Target, a phage head-tail connector protein from Tissierellia (possibly a single domain of it): MLELLKGLLNITDTSKDTVLNHHLSKAKKSIQSYLCWSDEEFALNEAKFQTQIVDLAVYYYQNRNNAGVIQQSQGSRSQTFERGIPKEIIQSLPMPRVQIIG

Starting antibody Fv (chains numbered sequentially, with H: marking heavy, L: light, and target residues unprefixed): VH: EVQLLESGGGLVRPGGSLRLSCAASEFKISKAYMVWVRQAPGKGLEWVSAIDGESGGTYYADSVKSRFTISRDNSKNTLYLQMNSLRAEDTAVYYCARTGPYDVSSIGLWGRGTLVTVSS VL: QSVLTQPPSVSAAPGQKVAVSCSGSSSNIGRFGVSWYQQLPGTAPKLLIYDDDERSSGIPDRFSGSKSGTSATLGITGLQTGDEADYYCGTLDDDLDHIVFGGGTRLTVL

Predicted structure:
Amino acid sequence: MLELLKGLLNITDTSKDTVLNHHLSKAKKSIQSYLCWSDEEFALNEAKFQTQIVDLAVYYYQNRNNAGVIQQSQGSRSQTFERGIPKEIIQSLPMPRVQIIG
Amino acid sequence: EVQLLESGGGLVRPGGSLRLSCAASEFKISKAYMVWVRQAPGKGLEWVSAIDGESGGTYYADSVKSRFTISRDNSKNTLYLQMNSLRAEDTAVYYCARTGPYDVSSIGLWGRGTLVTVSS
Amino acid sequence: QSVLTQPPSVSAAPGQKVAVSCSGSSSNIGRFGVSWYQQLPGTAPKLLIYDDDERSSGIPDRFSGSKSGTSATLGITGLQTGDEADYYCGTLDDDLDHIVFGGGTRLTVL
């Protein structure tokens, strides 16, 4: 996943590898939480969500300098999130184990 | 049980070398982000080096670059730290550790540490 | 010397509460989640808190974390003599691209 993330961000050296891996880990946790899967179930199926994980990590990385702004509504960005995940990414995920309508 | 056990510490003269080993039980180092953290006597924690288990990427603190080499042997499930050109300021307890399970910036599993003393 | 700044010591009586502070910058605490570690005398550190305020598995709820701007705080309530330890904050630093730690705070329970 790290090499895919670096490719999407056009990063060719190793100077941000730890920061990028951090955002990958956050993306995995966010998707797992949205799906309401256990740690064990998600770990066994993590590879199925590679595209979604990497895309979410791109979003987190590109917005890392806006930590205070992330807590506020963004008028010029995608305003549709579900549990902190852009709607575009959610639309490519299976339904959560517990259906949440709202 | 899931654990880490360091070995290879000891007394060495300035300019000498040591290789630390860290045996992992009940998880695969090849799937983990592994770190070395050191603590000089009476002092705080200092990040030293890391290896990404999946990519094999290696990373070093500026204070140890070119002198220390992190490596692993996946068939033995063992992490290593080769320390060359040792200095008095390298005297510390060296901890082998694994980040996570929550993220790569939190260290959830620590070994017991091994003491390295650099003294004439 | 340490990238993150902590007071050298704090103390309180059994049953009381205490706060341990950790001061950093916009390149670390202001950007990434803070972790807290307990180091009992003669032992390795143990993860208490990650991501500012999440407890690690098995950590009782009398341990709590919070963050405001570039500062973080570990709160401990219902102090016990077994809580005497060194406490370290840690986080990722965007400029260094690795984990950085505070200098540690010695908690004495009197």

The structures and binding effects here are model predictions, so experiments might show something different.

## Trial 1

With H:D103S/L:D97Y, the binder was predicted to be looser than the parent sequence, here the starting design. No reliable bound structure emerged. H:D103, in CDR-H3, had only grazed H22 and S25. L:D97, in CDR-L3, had rested against S15, K16 and T18 and hydrogen-bonded to T18 and the backbone of D17, T18 and V19. Those residues begin a helix, where exposed amide groups welcome a carboxylate. Losing this aspartate was the likelier cause, although the swaps were not separated.

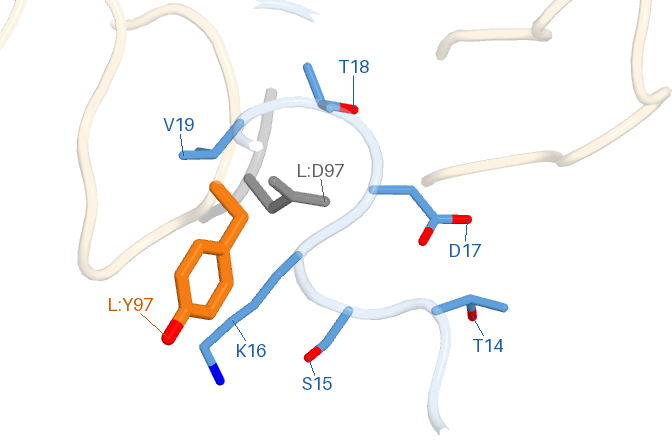
L:D97Y beside target residues T14 to V19, with the old side chain gray, the new one orange and the target's residues blue. These views use one predicted model apiece and draw its polar contacts as dashes; the text goes by what most predictions agree on, which may be fewer bonds.

## Trial 2

The expectation for H:Y33W/L:L92P was that it greatly weakened binding. The variant could not be placed on the target with confidence. H:Y33, in CDR-H1, had hydrogen-bonded to T18, and L:L92, in CDR-L3, had leaned on H22. Tryptophan is bulkier than tyrosine and lacks its hydroxyl, while proline shortens the side chain and constrains the backbone. Either could have disturbed the fit.

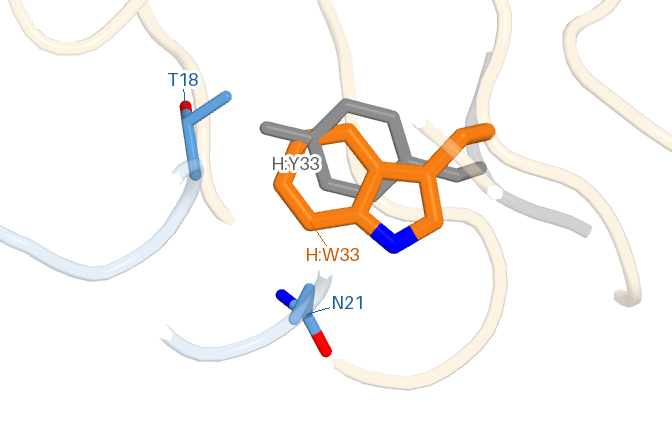
H:Y33W with target residues T18 and N21.

## Trial 3

With H:P101I/L:R31M adopted, the target was predicted to be held more tightly. In CDR-L1, L:R31 had hydrogen-bonded to N65, whereas methionine lay against both R64 and N65. A neutral, flexible chain may suit this target loop because it can pack beside R64 without adding another positive charge. In CDR-H3, H:P101 had made no lasting contact, and isoleucine just reached S25. The credit could not be divided, and both swaps entered the parent sequence.

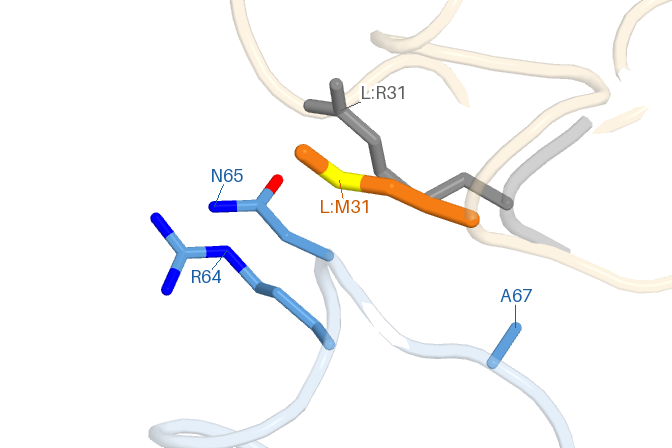
L:R31M with target residues R64, N65 and A67.

## Trial 4

Modeling suggested that, upon L:F32Y, the binder gained affinity for the target. This CDR-L1 ring sat against V19 and H22 both before and after, and the added hydroxyl showed no new hydrogen bond. Elsewhere, H:E54 in CDR-H2 came close to E46, a pairing of like charges that would not be expected to help. The contacts therefore did not explain the gain. L:Y32 was carried forward.

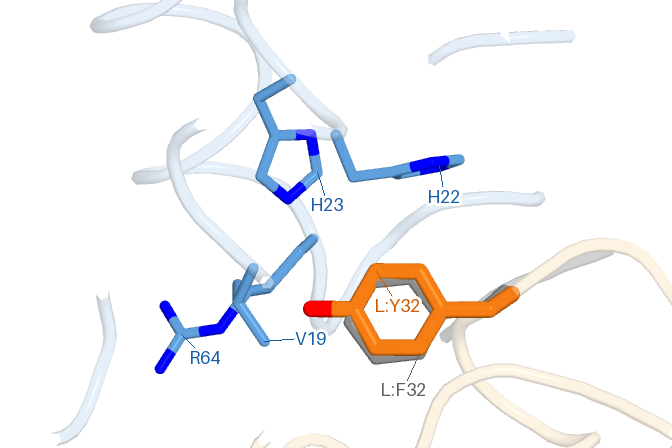
L:F32Y with target residues V19, H22, H23 and R64.

## Trial 5

Predicted affinity after L:D97F stood far below that of the parent sequence. Phenylalanine still made contact with S15, K16 and V19, but all of the aspartate's hydrogen bonds to the start of the helix vanished. The effect spread: L:D94 lost its salt bridge and backbone hydrogen bond to K16, and L:Y32 came off V19. This lone swap suggested that nonpolar packing could not replace the aspartate's polar network, which may also have held its neighbors in position.

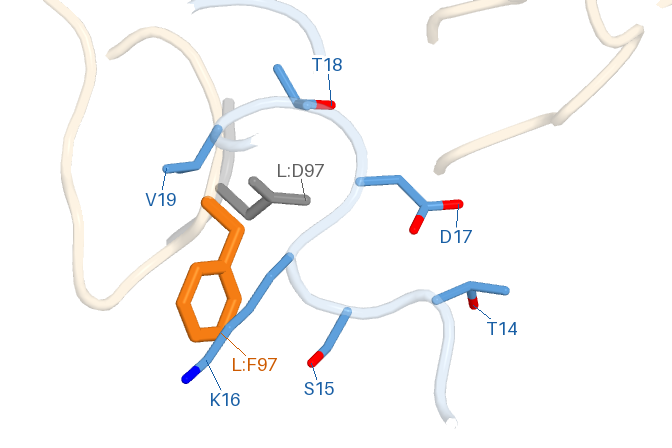
L:D97F with target residues T14 to V19.

## Trial 6

What happened to predicted binding with H:E54D/L:L92K was that it fell steeply. No dependable complex was obtained. Shortening H:E54 kept the negative charge that had been near E46. L:L92 had by now been nestled against V19 as well as H22, so lysine brought a charge to a spot that had held a hydrophobic side chain. That seemed the more disruptive swap, though neither was tested alone.

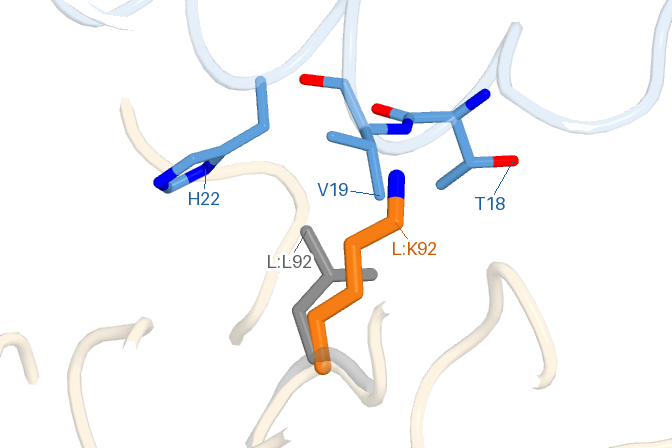
L:L92K, laid onto the earlier design's pose, with target residues T18, V19 and H22.

## Trial 7

H:I29V gave a binder predicted to be on par with the parent sequence. Neither isoleucine nor valine at this CDR-H1 position made persistent contact with the target. Trimming one carbon from a residue outside the interface apparently mattered little, and the swap was not kept.

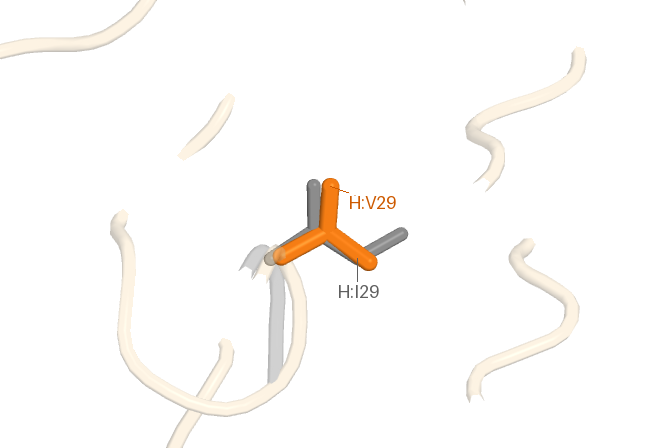
H:I29V, with no target residue close enough to be drawn.

## Trial 8

The forecast for H:Y102R/L:L92F was a severe weakening of binding. The bound arrangement became too uncertain to read. H:Y102, in CDR-H3, had stretched along S25, K28, K29 and Q32 and hydrogen-bonded to Q32, so arginine there would face lysines of its own charge. Phenylalanine at L:92 stayed hydrophobic but may have been too broad for the space beside V19 and H22. Either swap could account for the result.

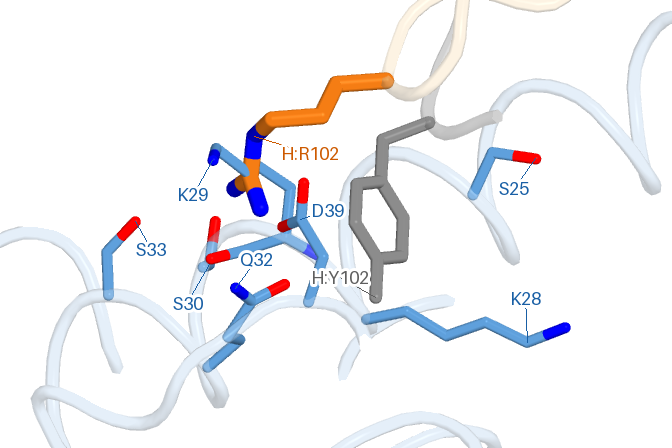
H:Y102R, laid onto the earlier design's pose, with nearby target residues including S25, K28, K29 and Q32.

## Trial 9

Were H:D52V adopted, the target would be held about equally tightly, according to the prediction. The CDR-H2 aspartate had hydrogen-bonded to N21, which valine only skimmed. Meanwhile, H:V104 gained a backbone hydrogen bond to H22, and L:Y32 formed a hydrogen bond to H23. Either the bond to N21 was worth little or these gains offset it. The parent sequence kept H:D52.

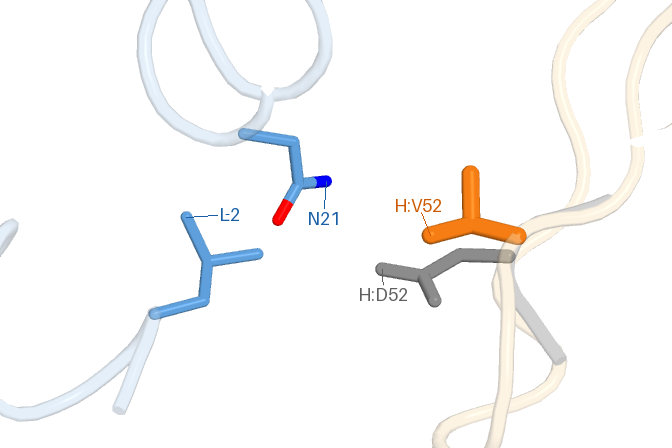
H:D52V with target residues L2 and N21.

## Trial 10

Modeling indicated that, upon H:D52L/L:D97S, the binder lost much of its affinity for the target. Serine hydrogen-bonded to the S15 backbone and, through its own backbone, to T18, but did not reproduce the aspartate's hold on the D17 to V19 backbone. Leucine at H:52 gave up the bond to N21 and rested on D17. H:Y59 picked up T14, while H:Y102 left K28 and Q32, and L:Y32 left V19. Since H:52 had tolerated valine, L:D97S was the stronger suspect, though the larger leucine may have contributed.

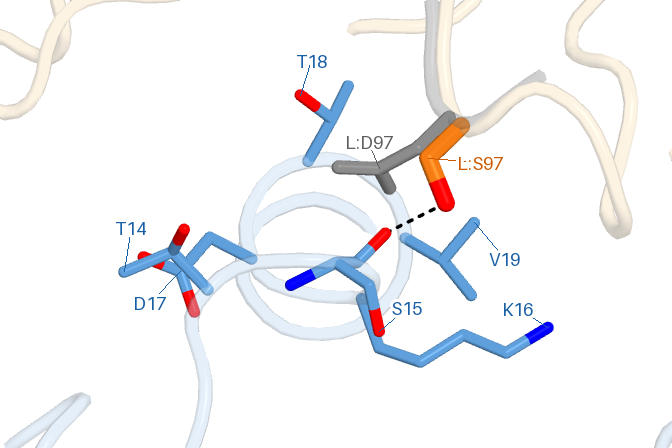
L:D97S with target residues T14 to V19.

## Trial 11

Computed affinity after L:Y32L stood below that of the parent sequence. Tyrosine had lain against V19 and H22, whereas leucine only brushed H22 and H23. L:L92 gained contact with T18, evidently without making up the difference. Being hydrophobic did not seem sufficient at L:32, where a flat ring probably covered the valine and histidine better than a shorter, branched chain.

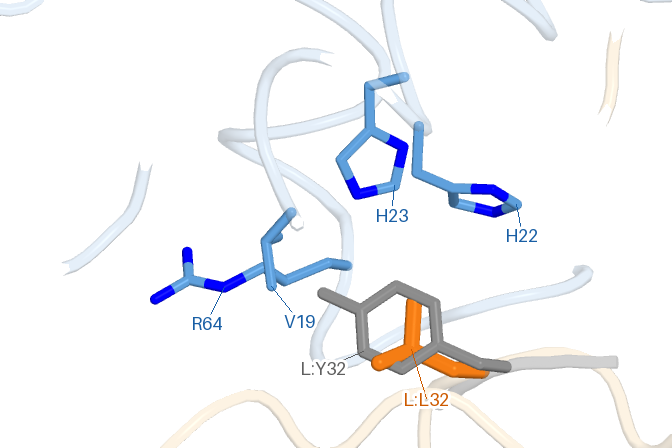
L:Y32L with target residues V19, H22, H23 and R64.

## Trial 12

With H:T99I/L:Y32F, predicted binding went down. H:99, in CDR-H3, had no stable contact with the target as either residue, and phenylalanine at L:32 kept the packing on V19 and H22. The contacts again offered no explanation. The result agreed with the preference for tyrosine in trial 4, although an indirect effect of H:T99I could not be excluded.

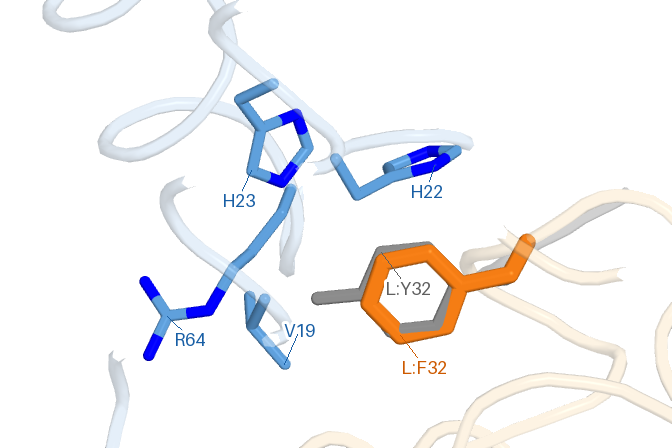
L:Y32F with target residues V19, H22, H23 and R64.

## Trial 13

H:D103N/H:S105G gave a binder predicted to be tighter than the parent sequence. Both CDR-H3 positions stayed at the fringe, with H:103 grazing H22, S25 and K26, and H:105 grazing H22. The differences lay in their neighbors. H:I101 gained a backbone hydrogen bond to S25, and H:V104 gained one to H22 along with packing on N21. H:Y102 lost its packing on Q32, and L:L92 its packing on V19.

Glycine allows backbone angles that other residues disfavor, and asparagine removes a charge with little change of shape. Together they may have let the loop settle against the target helix. Both swaps joined the parent sequence.

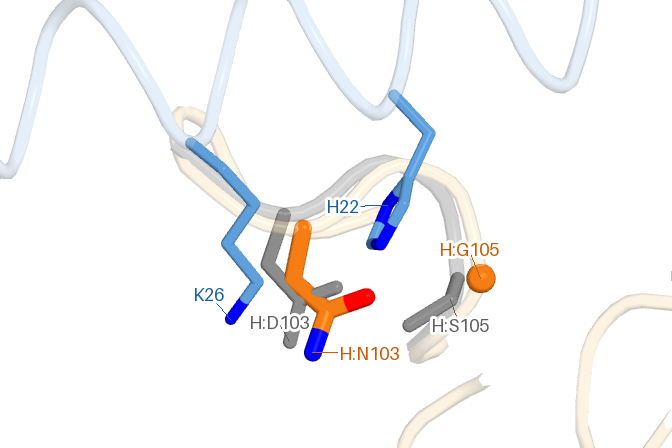
H:D103N/H:S105G with target residues H22 and K26.

## Trial 14

H:V104S/L:D97H was expected to weaken binding drastically. The model found no convincing way to dock this variant. Serine removed the hydrophobic side chain that had lain on N21 and H22, and histidine put a ring in place of the carboxylate at the start of the helix. The outcome fitted the other swaps at L:D97, so it said little about H:V104S itself.

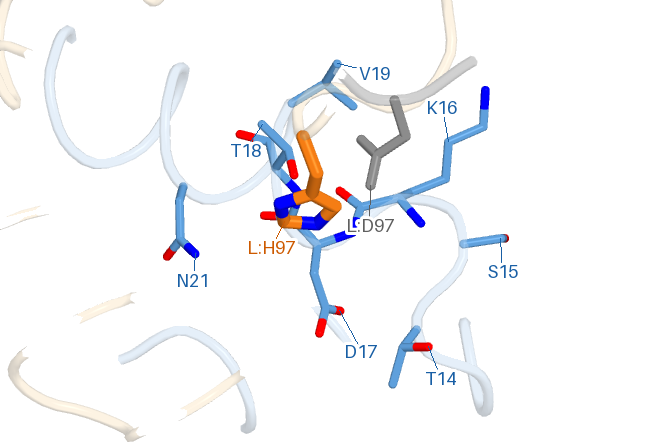
L:D97H, laid onto the earlier design's pose, with target residues T14 to V19 and N21.

## Trial 15

With H:I101P/H:N103D in place, the target was predicted to be held about as tightly as before. Both swaps restored starting residues. Proline lost the backbone hydrogen bond to S25, and H:Y102 lost its contact with K29 and its bond to Q32. In exchange, H:D103 packed against and hydrogen-bonded to H22, and H:E54 no longer sat near E46. These changes may have cancelled out. The tie hinted that L:M31 and H:G105 mattered more than the swaps they had arrived with, but did not prove it. The parent sequence stayed unchanged.

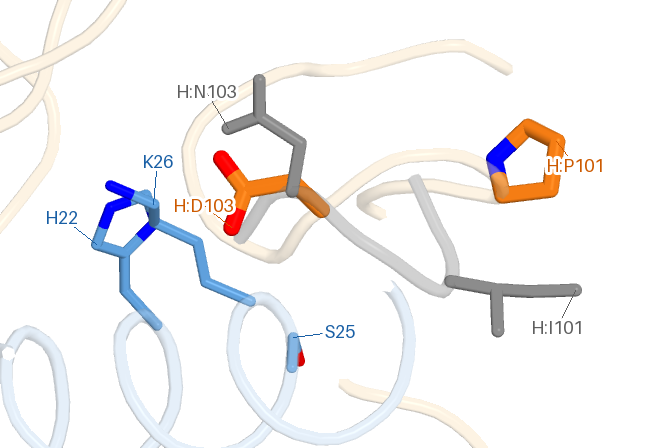
H:I101P/H:N103D with target residues H22, S25 and K26.

## Trial 16

In the model, L:G30T/L:Y32W cost the binder a great deal of affinity. Tryptophan kept V19 and H22 and added H23, while L:30 went from brushing R64 to brushing A67. H:N103 gained packing on H22, but the salt bridge from L:D51 in CDR-L2 to K26 disappeared, as did the backbone bond from H:I101 to S25. The larger ring, or the loss of glycine's flexibility in CDR-L1, may have shifted the binder enough to break these polar contacts.

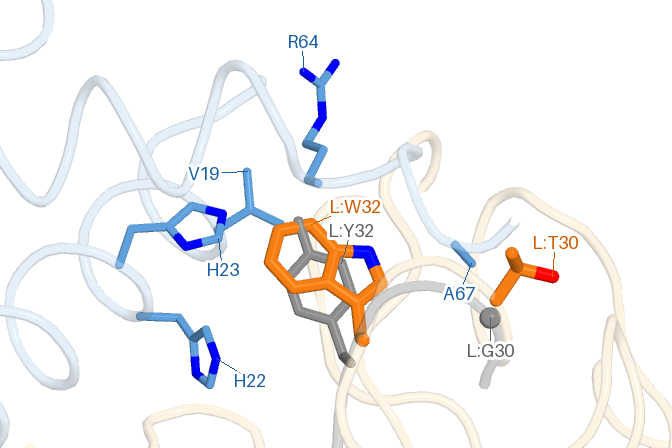
L:G30T/L:Y32W with target residues V19, H22, H23, R64 and A67.

## Trial 17

Predicted affinity after H:V104L/L:D94Y stood level with that of the parent sequence. Leucine preserved valine's contacts with N21 and H22. In CDR-L3, tyrosine gave up the aspartate's salt bridges to K16 and R64 but kept the backbone bond to K16. It also packed among K16, V19, Y61 and R64 and hydrogen-bonded to Y61 and R64. L:Y32 gained contact with H23, and H:E54 was no longer close to E46. Broader packing plausibly made up for the lost charge pairing, and neither swap was kept.

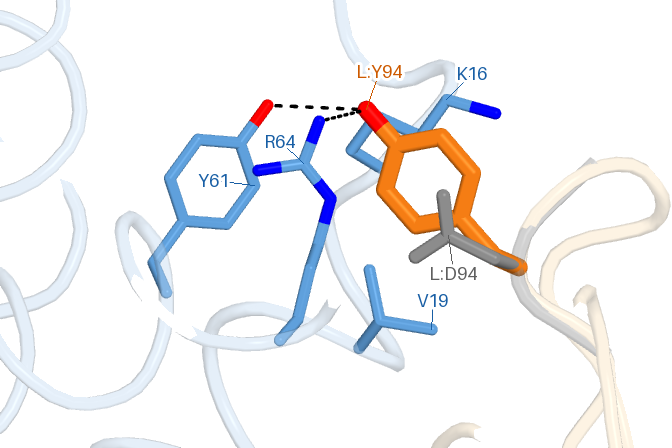
L:D94Y with target residues K16, V19, Y61 and R64.

## The final design and the target's preferences

The best design came from trial 13 and carried H:P101I/H:D103N/H:S105G and L:R31M/L:F32Y. It was predicted to bind far better than the starting design, with a confidently modeled interface.

Final sequence: VH: EVQLLESGGGLVRPGGSLRLSCAASEFKISKAYMVWVRQAPGKGLEWVSAIDGESGGTYYADSVKSRFTISRDNSKNTLYLQMNSLRAEDTAVYYCARTGIYNVGSIGLWGRGTLVTVSS VL: QSVLTQPPSVSAAPGQKVAVSCSGSSSNIGMYGVSWYQQLPGTAPKLLIYDDDERSSGIPDRFSGSKSGTSATLGITGLQTGDEADYYCGTLDDDLDHIVFGGGTRLTVL

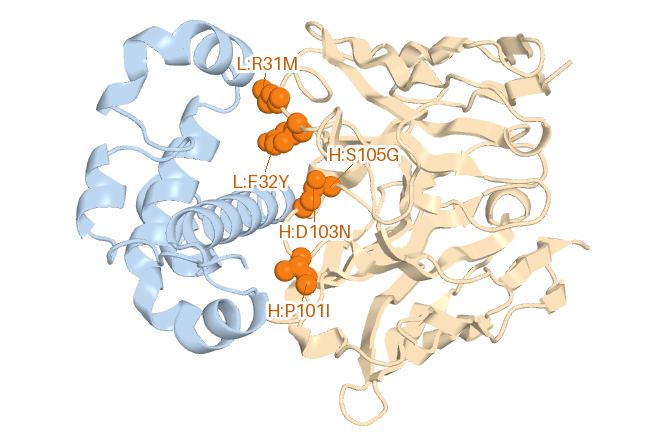
The whole final complex, with the target pale blue, the binder pale orange and the side chains that differ from the start as orange spheres.

Above all, the predictions favored aspartate at L:97, bonded to the start of the helix at D17 to V19. Every variant that replaced it fared worse, whether with a ring or with serine. Around V19 and H22, they favored tyrosine at L:32 over phenylalanine or leucine, and tryptophan there did poorly alongside L:G30T. They also supported leucine at L:92 and valine or leucine on N21 and H22 at H:104, although those positions only changed in pairs.

Along the helix from H22 to Q32, the favored CDR-H3 had tyrosine at H:102, glycine at H:105 and backbone hydrogen bonds to H22 and S25. Neutral methionine at L:31 appeared to suit R64 and N65. H:Y33 on T18, H:Y59 on D17 and L:D51 on K26 persisted from the start, though their individual worth was not established. There was latitude for valine at H:29 or H:52 and, together with H:V104L, for tyrosine in place of the salt-bridging L:D94.

The predictions argued for avoiding any loss of L:D97 or of the ring at L:32. More tentatively, they disfavored proline, charge or extra bulk at L:92, and a positive charge facing K28 and K29.